# Minibinder candidates on the helical face of a RimI-like acetylase

The surface covered here is a mostly helical face of the ribosomal protein S18 acetylase RimI-like enzyme from *Stackebrandtia*, bordered by two loops. It mixes greasy patches with acidic and polar residues, so a binder has to satisfy both. Every structure and every effect below was computed by a prediction model, and nothing has been confirmed by experiment.

Target sequence: MRYVEYESTPGRRLPKMAVAVRLSDRPQDLVVCAALSAEYNGEEPRRALVNAQQHVAKPRNALFVATGPDGGIVGYARISYVTTPPNPAPDSAPEGYYLGGMVIDPRFRRRGVGTRLTTERLKFIANRSADAWYLVNKDNRASIALHVAHDFHETTREFTFPGVVFDGPGGILCHKRLDESATRCRGCP

Starting binder, 66 residues: MSERTVLAEIELDGRTIFFIQDGDTIVITANGGPIPSAHAERVLRFLREIFPEELAGIDPSRLRRR

Co-folded model of the target and the binder:
């Protein structure tokens, strides 16, 4: 999928954009991110705002924003820590850090913003866990291609996830093993 | 002082968003600071879907200067 002709112009790649990526819990950033979700994901506006506020309030969750040269947010992405009860159902998704909630303003797509957001999210998770997880709709070819480029691998298509119902084509649970060498280096002096 | 007027105020889960007339422009502020002008129109459209009566009087043409 790396070659996926997601680009509308055959054989052409857009120039990478200089962006800064940072963690955020700023009230003004939450409003902008909710507005971006409503505009580009079609999320109902009140739900988008409530979800943005609730997400940042949870422990170990994270919001990353990408800003362009004028300081405006051009995209965002989230990390969610998913907990499991002591006796999870056999098909329950694993407890851990999940990538999700990425929106990039269409005017800035295919300029490396998604790669930067994903790289920074993986760095955040690598300091905290050996595993990163990812859920994607089977029809989202761009998201699948991005995560395959970051060495995520499909684990299963038969799973349950708290608060999420997959209808139609269903979802894919993907996994990346992270910090094998970093952990071993720590133990090597 | 010279003309800062609160045109609208909305509350969301302990967060307050102000629409402020500052000279001939309107600035949107939240508890953590101002909304950048690049997003002002997007944020107004978004919040109007949630608070249509509170924000009905806000003139979007005044957002673009700042």
């Amino acid at each position: 999928m790396r070659y996926v002709e997601y680009e509308s112009t055959p054989g052409r790649r857009l120039p990478k954009m200089a962006v800064a990526v940072r963690l955020s819990d700023r009230p003004q950033d939450l409003v902008v991110c909710a507005a971006l979700s409503a505009e580009y994901n079609g999320e109902e506006p009140r739900r988008a705002l409530v979800n943005a506020q609730q997400h940042v309030a949870k422990p170990r969750n994270a919001l990353f924003v990408a800003t362009g040269p004028d300081g405006g947010i051009v995209g965002y992405a989230r990390i969610s820590y998913v907990t499991t009860p002591p006796n999870p159902a056999p098909d329950s998704a694993p407890e851990g850090y999940y990538l999700g909630g990425m929106v990039i303003d269409p005017r800035f797509r295919r300029r490396g913003v998604g790669t930067r957001l994903t790289t920074e999210r993986l760095k955040f998770i690598a300091n905290r866990s050996a595993d990163a997880w990812y859920l994607v709709n089977k029809d989202n070819r761009a998201s699948i291609a991005l995560h395959v480029a970051h060495d995520f691998h499909e684990t299963t298509r038969e799973f349950t996830f708290p608060g999420v119902v997959f209808d139609g084509p269903g979802g894919i649970l993907c996994h990346k093993r992270l910090d094998e060498s970093a952990t071993r280096c720590r133990g090597c002096p | 002082m010279s003309e800062r007027t609160v045109l609208a105020e909305i509350e969301l889960d302990g967060r307050t968003i102000f629409f402020i007339q500052d000279g001939d422009t309107i600035v949107i502020t939240a508890n953590g600071g101002p909304i950048p002008s690049a997003h002002a129109e997007r944020v107004l459209r978004f919040l109007r879907e949630i608070f249509p009566e509170e924000l009905a009087g806000i003139d979007p043409s005044r957002l673009r200067r700042r």

On the target, the helical part of the site runs from P27 to Q53. V31, V32, A34, A35, A48 and L49 supply hydrophobic surface, while E39 adds negative charge. The loops contribute D70 to I73, plus D105 and R107.

The binder's first helix did most of the work in the starting model. Its F46 sat among A34, A35, A38, P45, A48 and L49, and its R42 paired with E39 and D105. Binder strands and loops reached the rest: L12 met L49, D13 and R15 met Q53, and A30, G32 and I35 lay near Q28. Each candidate below was compared with the parent, meaning the best design up to that point.

## A38→D

The A38→D substitution on the binder's first helix performed on a par with the parent in silico, and the parent was kept. A38 had made only marginal contact with the target's D70. D38 instead grazed G72. With so little contact before or after, the position probably sits at the edge of the interface, where even a new negative charge mattered little.

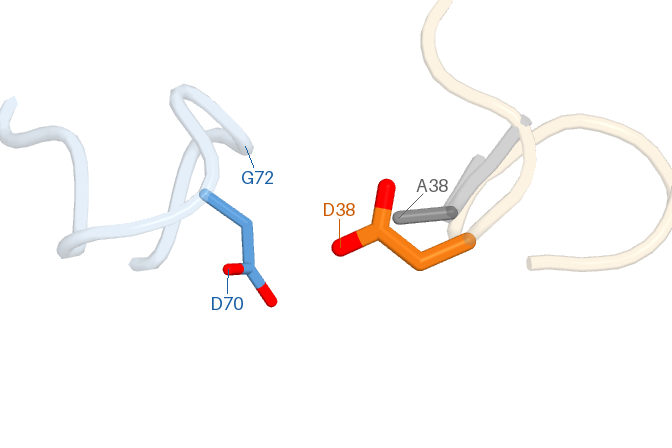
Binder A38→D near target residues D70 and G72, with the old side chain in gray, the new one in orange and the target in blue. Here and below, any dashes link polar atoms that lie close in one sampled model; the discussion ignores those that don't recur across predictions.

## R45→D

R45→D, also on the first helix, left predicted performance essentially unchanged, so the parent stood. R45 had formed a salt bridge with the target's E39. Aspartate carries the opposite charge and cannot make that pair, and the model showed no lasting target contact for it. The lost salt bridge apparently contributed little to the prediction.

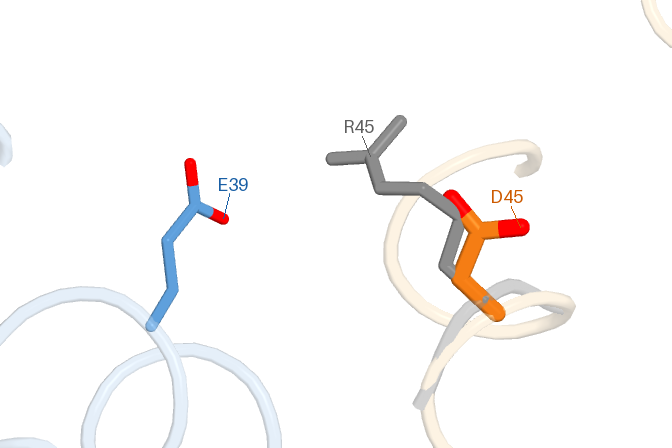
Binder R45→D beside E39 of the target.

## G32→M

Placing methionine at G32, in a binder loop, made the candidate underperform the parent by a wide margin in silico. It was not carried forward. G32 had used its backbone to hydrogen-bond to the target's Q28. The model gave no reliable placement for the M32 candidate, so its new contacts cannot be read. Glycine has no side chain, and a likely reason is that the loop had no space for a long one.

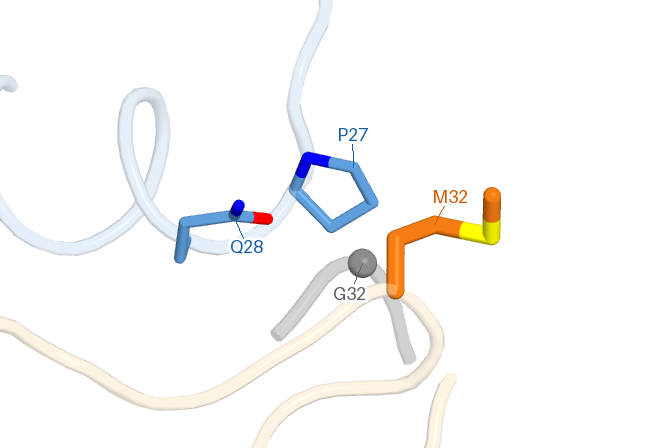
Binder G32→M, shown with target residues P27 and Q28.

## I50→M

I50→M, near the end of the first helix, was expected to reduce affinity, and the parent was retained. I50 had packed against the target's P45, R46 and L49, with a backbone hydrogen bond to R46. M50 kept the P45 and R46 packing but lost the L49 contact and the hydrogen bond. The neighboring F46 also lost L49. Both side chains are hydrophobic, so the difference may lie in shape: isoleucine is branched and methionine is long and flexible.

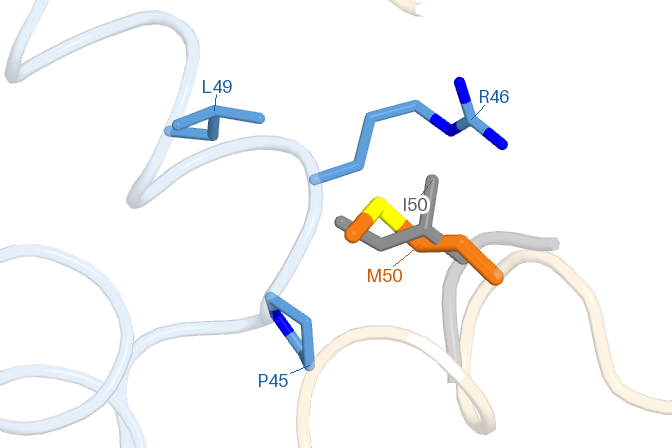
Binder I50→M against target residues P45, R46 and L49.

## D13→N

The D13→N substitution, in a loop after the first strand, outperformed the parent in silico and became the new parent. This swap removed a negative charge while barely altering size. Contact with the target's Q53 actually weakened, from packing to a light touch, while the binder's I17 gained packing on V31. These contacts do not clearly explain the gain.

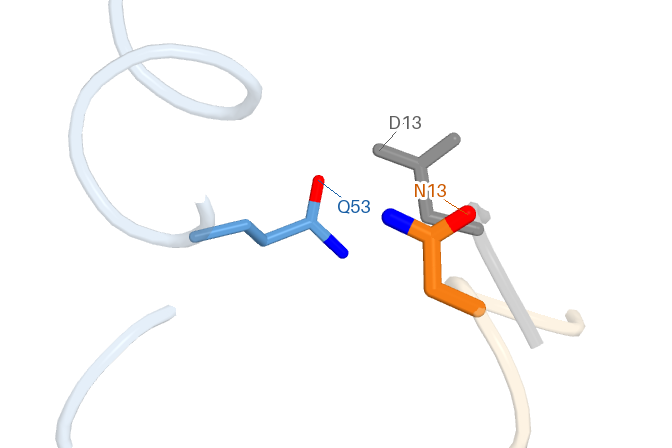
Binder D13→N facing Q53 of the target.

## A38→S

With N13 in place, A38→S was predicted to perform about as well as the parent, which remained in use. S38 made slight contact with the target's D70 and G72, where A38 had touched only D70. Elsewhere, the binder's A30 picked up packing on P27. Serine is small like alanine, and its added polarity seemed to find little to act on.

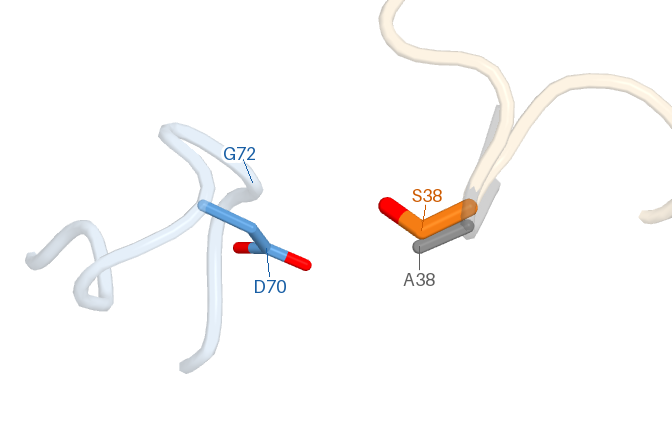
Binder A38→S near D70 and G72 of the target.

## R42→V

Replacing R42, in the middle of the first helix, with valine was expected to reduce affinity, and the candidate was set aside. R42 had packed on the target's A35 and L36, formed salt bridges with E39 and D105, and hydrogen-bonded to Y40, despite lying close to the like-charged R107. V42 packed only on A35 and E39. Valine is shorter and uncharged, so it probably covered less of this mixed patch. Contacts made by I17, F46 and I50 also thinned, while H39 gained packing on G72.

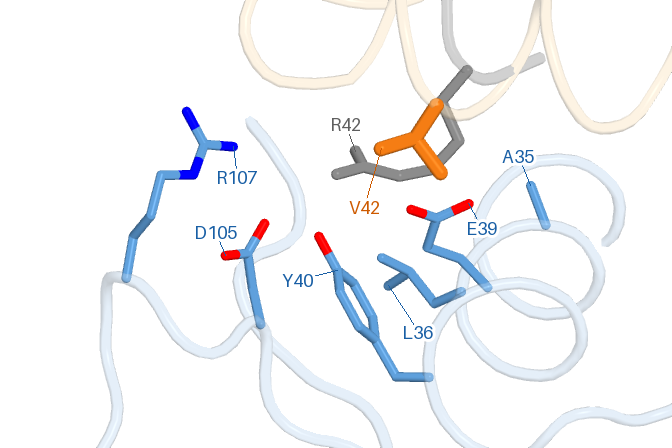
Binder R42→V amid target residues A35, L36, E39, Y40, D105 and R107.

## H39→R

H39→R, on the first helix, underperformed the parent heavily in silico, leaving the parent in place. H39 had packed on V32 and I73 of the target, and its side chain had hydrogen-bonded to the backbone of I73. The R39 candidate had no dependable predicted pose, so its replacement contacts are unknown. Arginine is longer and carries a full positive charge, which may suit this spot poorly.

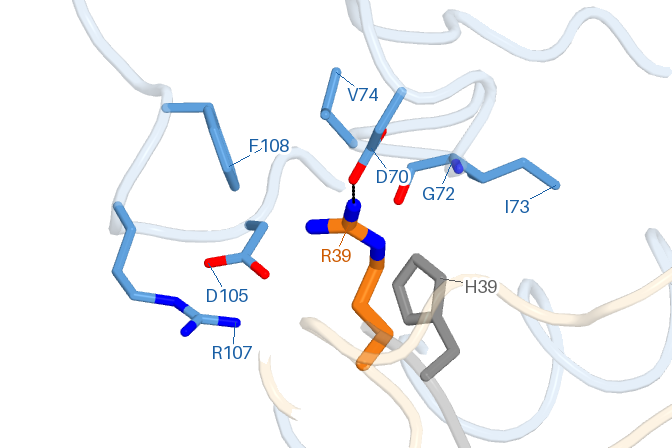
Binder H39→R near the target's G72, I73, D105 and R107.

## I50→M, with N13 in the parent

Repeated in the N13 background, I50→M was expected to reduce affinity substantially, and it was again left out. This time M50 kept the backbone hydrogen bond to the target's R46, as well as packing on P45 and R46, yet lost L49. Losing the hydrogen bond therefore cannot be the whole explanation. A poorer fit for the unbranched side chain remains possible. Other contacts moved as well: A30 and I35 gained packing, while I17 and F46 each lost some.

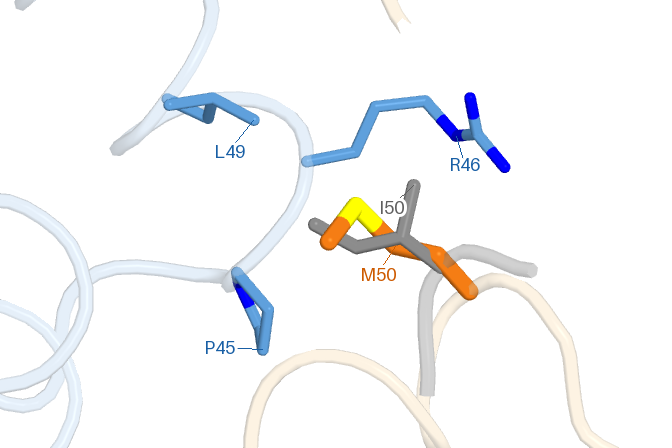
Binder I50→M in the N13 background, with target residues P45, R46 and L49.

## R42→Y

R42→Y fell far behind the parent in silico, and the arginine stayed. The substitution removed the positive charge that had paired with the target's E39 and D105, putting a large aromatic ring in its place. Because the model settled on no trustworthy pose, the contacts cannot show whether the lost charge or the ring's bulk was to blame.

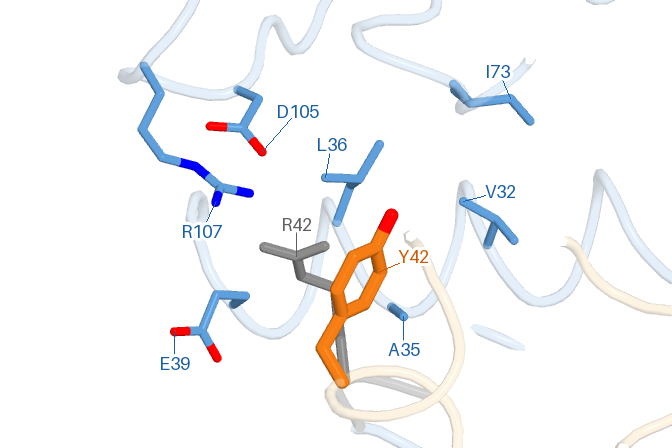
Binder R42→Y around target residues A35, L36, E39, D105 and R107.

## G32→L

G32→L was predicted to weaken binding severely, and the parent was unchanged. Here the pose could be read: L32 packed on the target's P27, but the backbone hydrogen bond to Q28 was gone. The extra hydrophobic contact did not compensate. As with methionine, the simplest inference is that this loop position does not accommodate a bulky side chain.

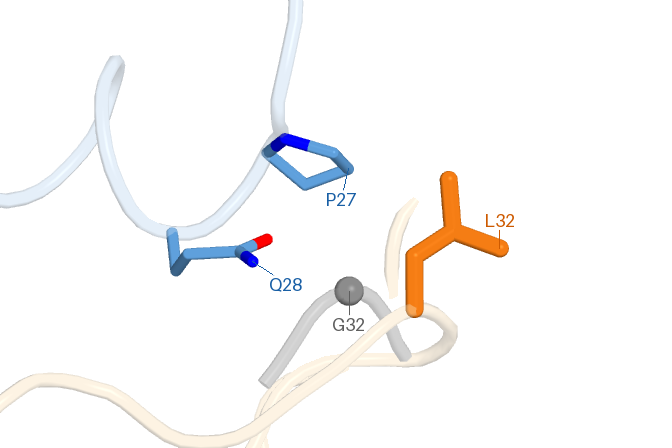
Binder G32→L, with P27 and Q28 of the target.

## H39→N

Asparagine at position 39 was expected to enhance affinity, and H39→N was carried into the parent. N39 kept the packing on the target's V32 and I73 and the side-chain hydrogen bond to the I73 backbone, while adding packing on G72. Asparagine is polar, neutral and smaller than histidine, which probably let it fit close to this loop. The gain came even though I17 lost V31 and F46 lost A48 and L49; L12 gained R46.

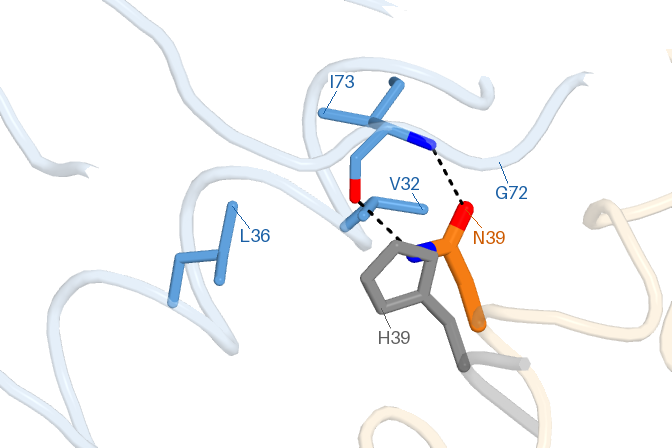
Binder H39→N beside target residues V32, L36, G72 and I73.

## R45→Y

The R45→Y candidate matched the parent in silico, to within a negligible difference, and was not adopted. Like D45, Y45 gave up the salt bridge with the target's E39 and made no lasting target contact. Two very different side chains had now replaced this arginine at no clear predicted cost, suggesting that the position tolerates variety.

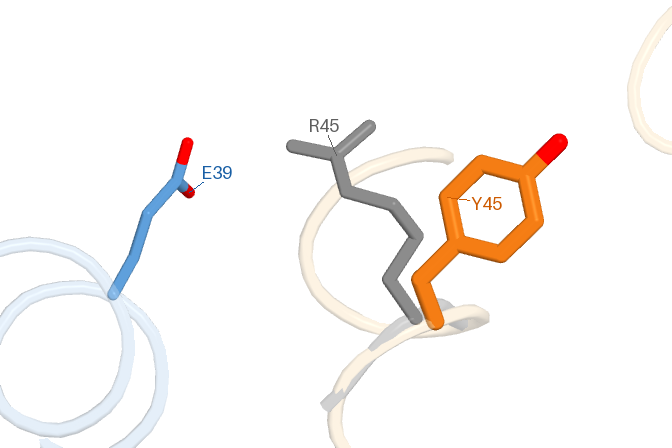
Binder R45→Y next to E39 of the target.

## I35→E

I35→E, in the loop before the first helix, severely underperformed the parent in silico and was dropped. I35 had packed on Q28 and V32 of the target; E35 only brushed Q28. A charged side chain is a poor match for a hydrophobic valine, the likely reason for the drop. F46 and L47 gained contacts with V31, and F46 also regained L49, but these did not rescue the candidate. L12 and A30 each lost a contact.

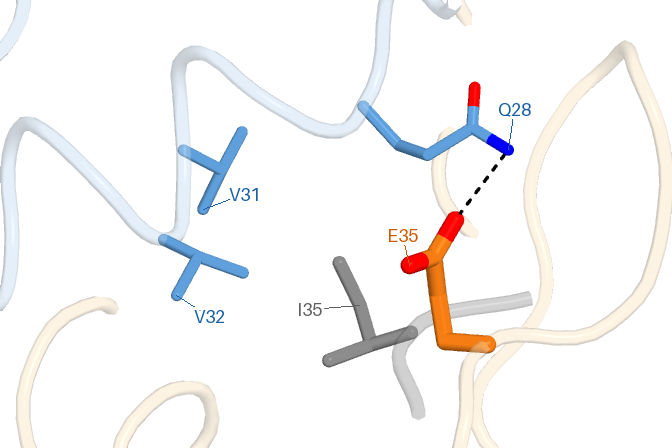
Binder I35→E near target residues Q28, V31 and V32.

## A30→V

Valine at A30, on the third strand, outperformed the parent in silico, and A30→V joined the parent. A30 had packed on the target's Q28 alone. V30 reached P27, Q28 and V31. The larger hydrophobic side chain probably filled space that alanine had left open beside P27 and V31.

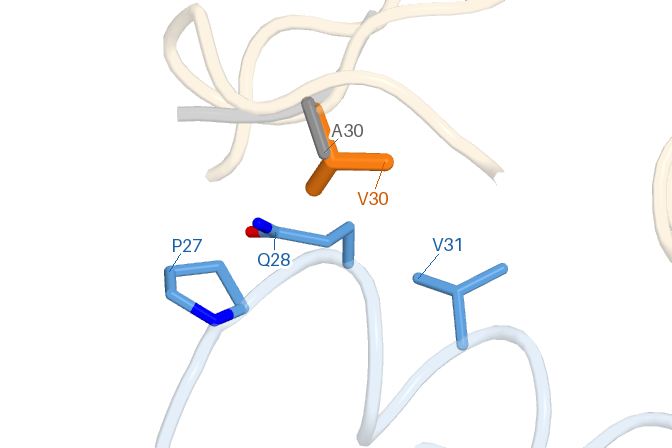
Binder A30→V against target residues P27, Q28 and V31.

## R42→Y, with N13, N39 and V30 in the parent

In this background, R42→Y ranked level with the parent, which kept its arginine. Y42 packed on the target's A35, L36 and E39 but lost the salt bridges and the hydrogen bond to Y40. Its size may have preserved enough packing to offset the lost charge. The earlier tyrosine candidate lacked N39 and V30, so either or both may have made the ring tolerable.

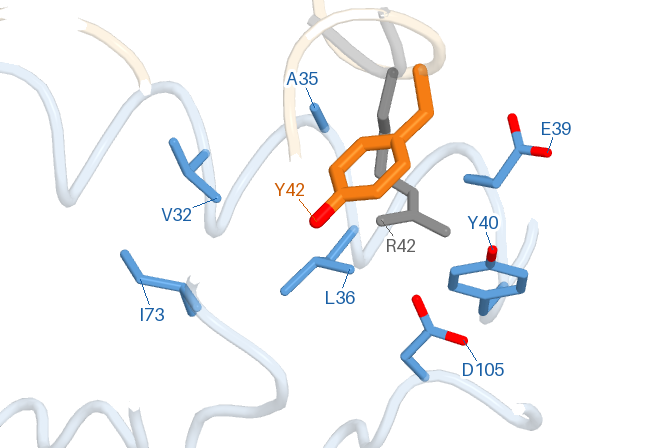
Binder R42→Y in the later background, with target residues A35, L36, E39, Y40 and D105.

## Final design

The best design combined D13→N, H39→N and A30→V, and it far outperformed the starting binder in silico. Its interface was predicted with confidence.

Final binder: MSERTVLAEIELNGRTIFFIQDGDTIVITVNGGPIPSANAERVLRFLREIFPEELAGIDPSRLRRR

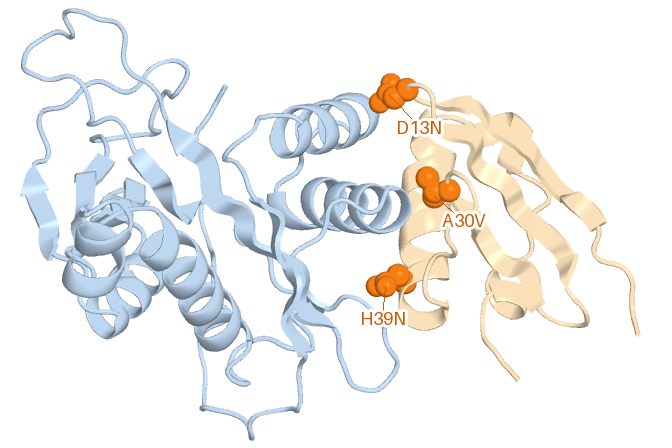
The whole complex, with the target in pale blue, the binder in pale orange and the substituted side chains as orange spheres.

## What this target wants from a binder

The predictions favor a hydrophobic core flanked by selective polar contacts. Binder F46, V43 and I50 cover the greasy helical surface around V31, A35 and P45, although F46 and V43 were never varied. At position 50, isoleucine is preferred to methionine in both backgrounds tried, for reasons the contacts only partly show. Position 35 calls for a hydrophobic residue near V32, and glutamate there is best avoided. Position 30 benefits from valine, which reaches P27 and V31.

Position 39 favors a compact, neutral polar side chain that can bond to the I73 backbone; arginine fared badly. Position 32 should stay glycine, since both bulky replacements were strongly disfavored. At position 42, arginine is the safest choice among E39, Y40 and D105. Valine was worse, and tyrosine's result depended on the background. Asparagine is favored over aspartate at position 13, though the contacts do not say why. Positions 38 and 45 appear permissive, so they offer room for changes made for other reasons.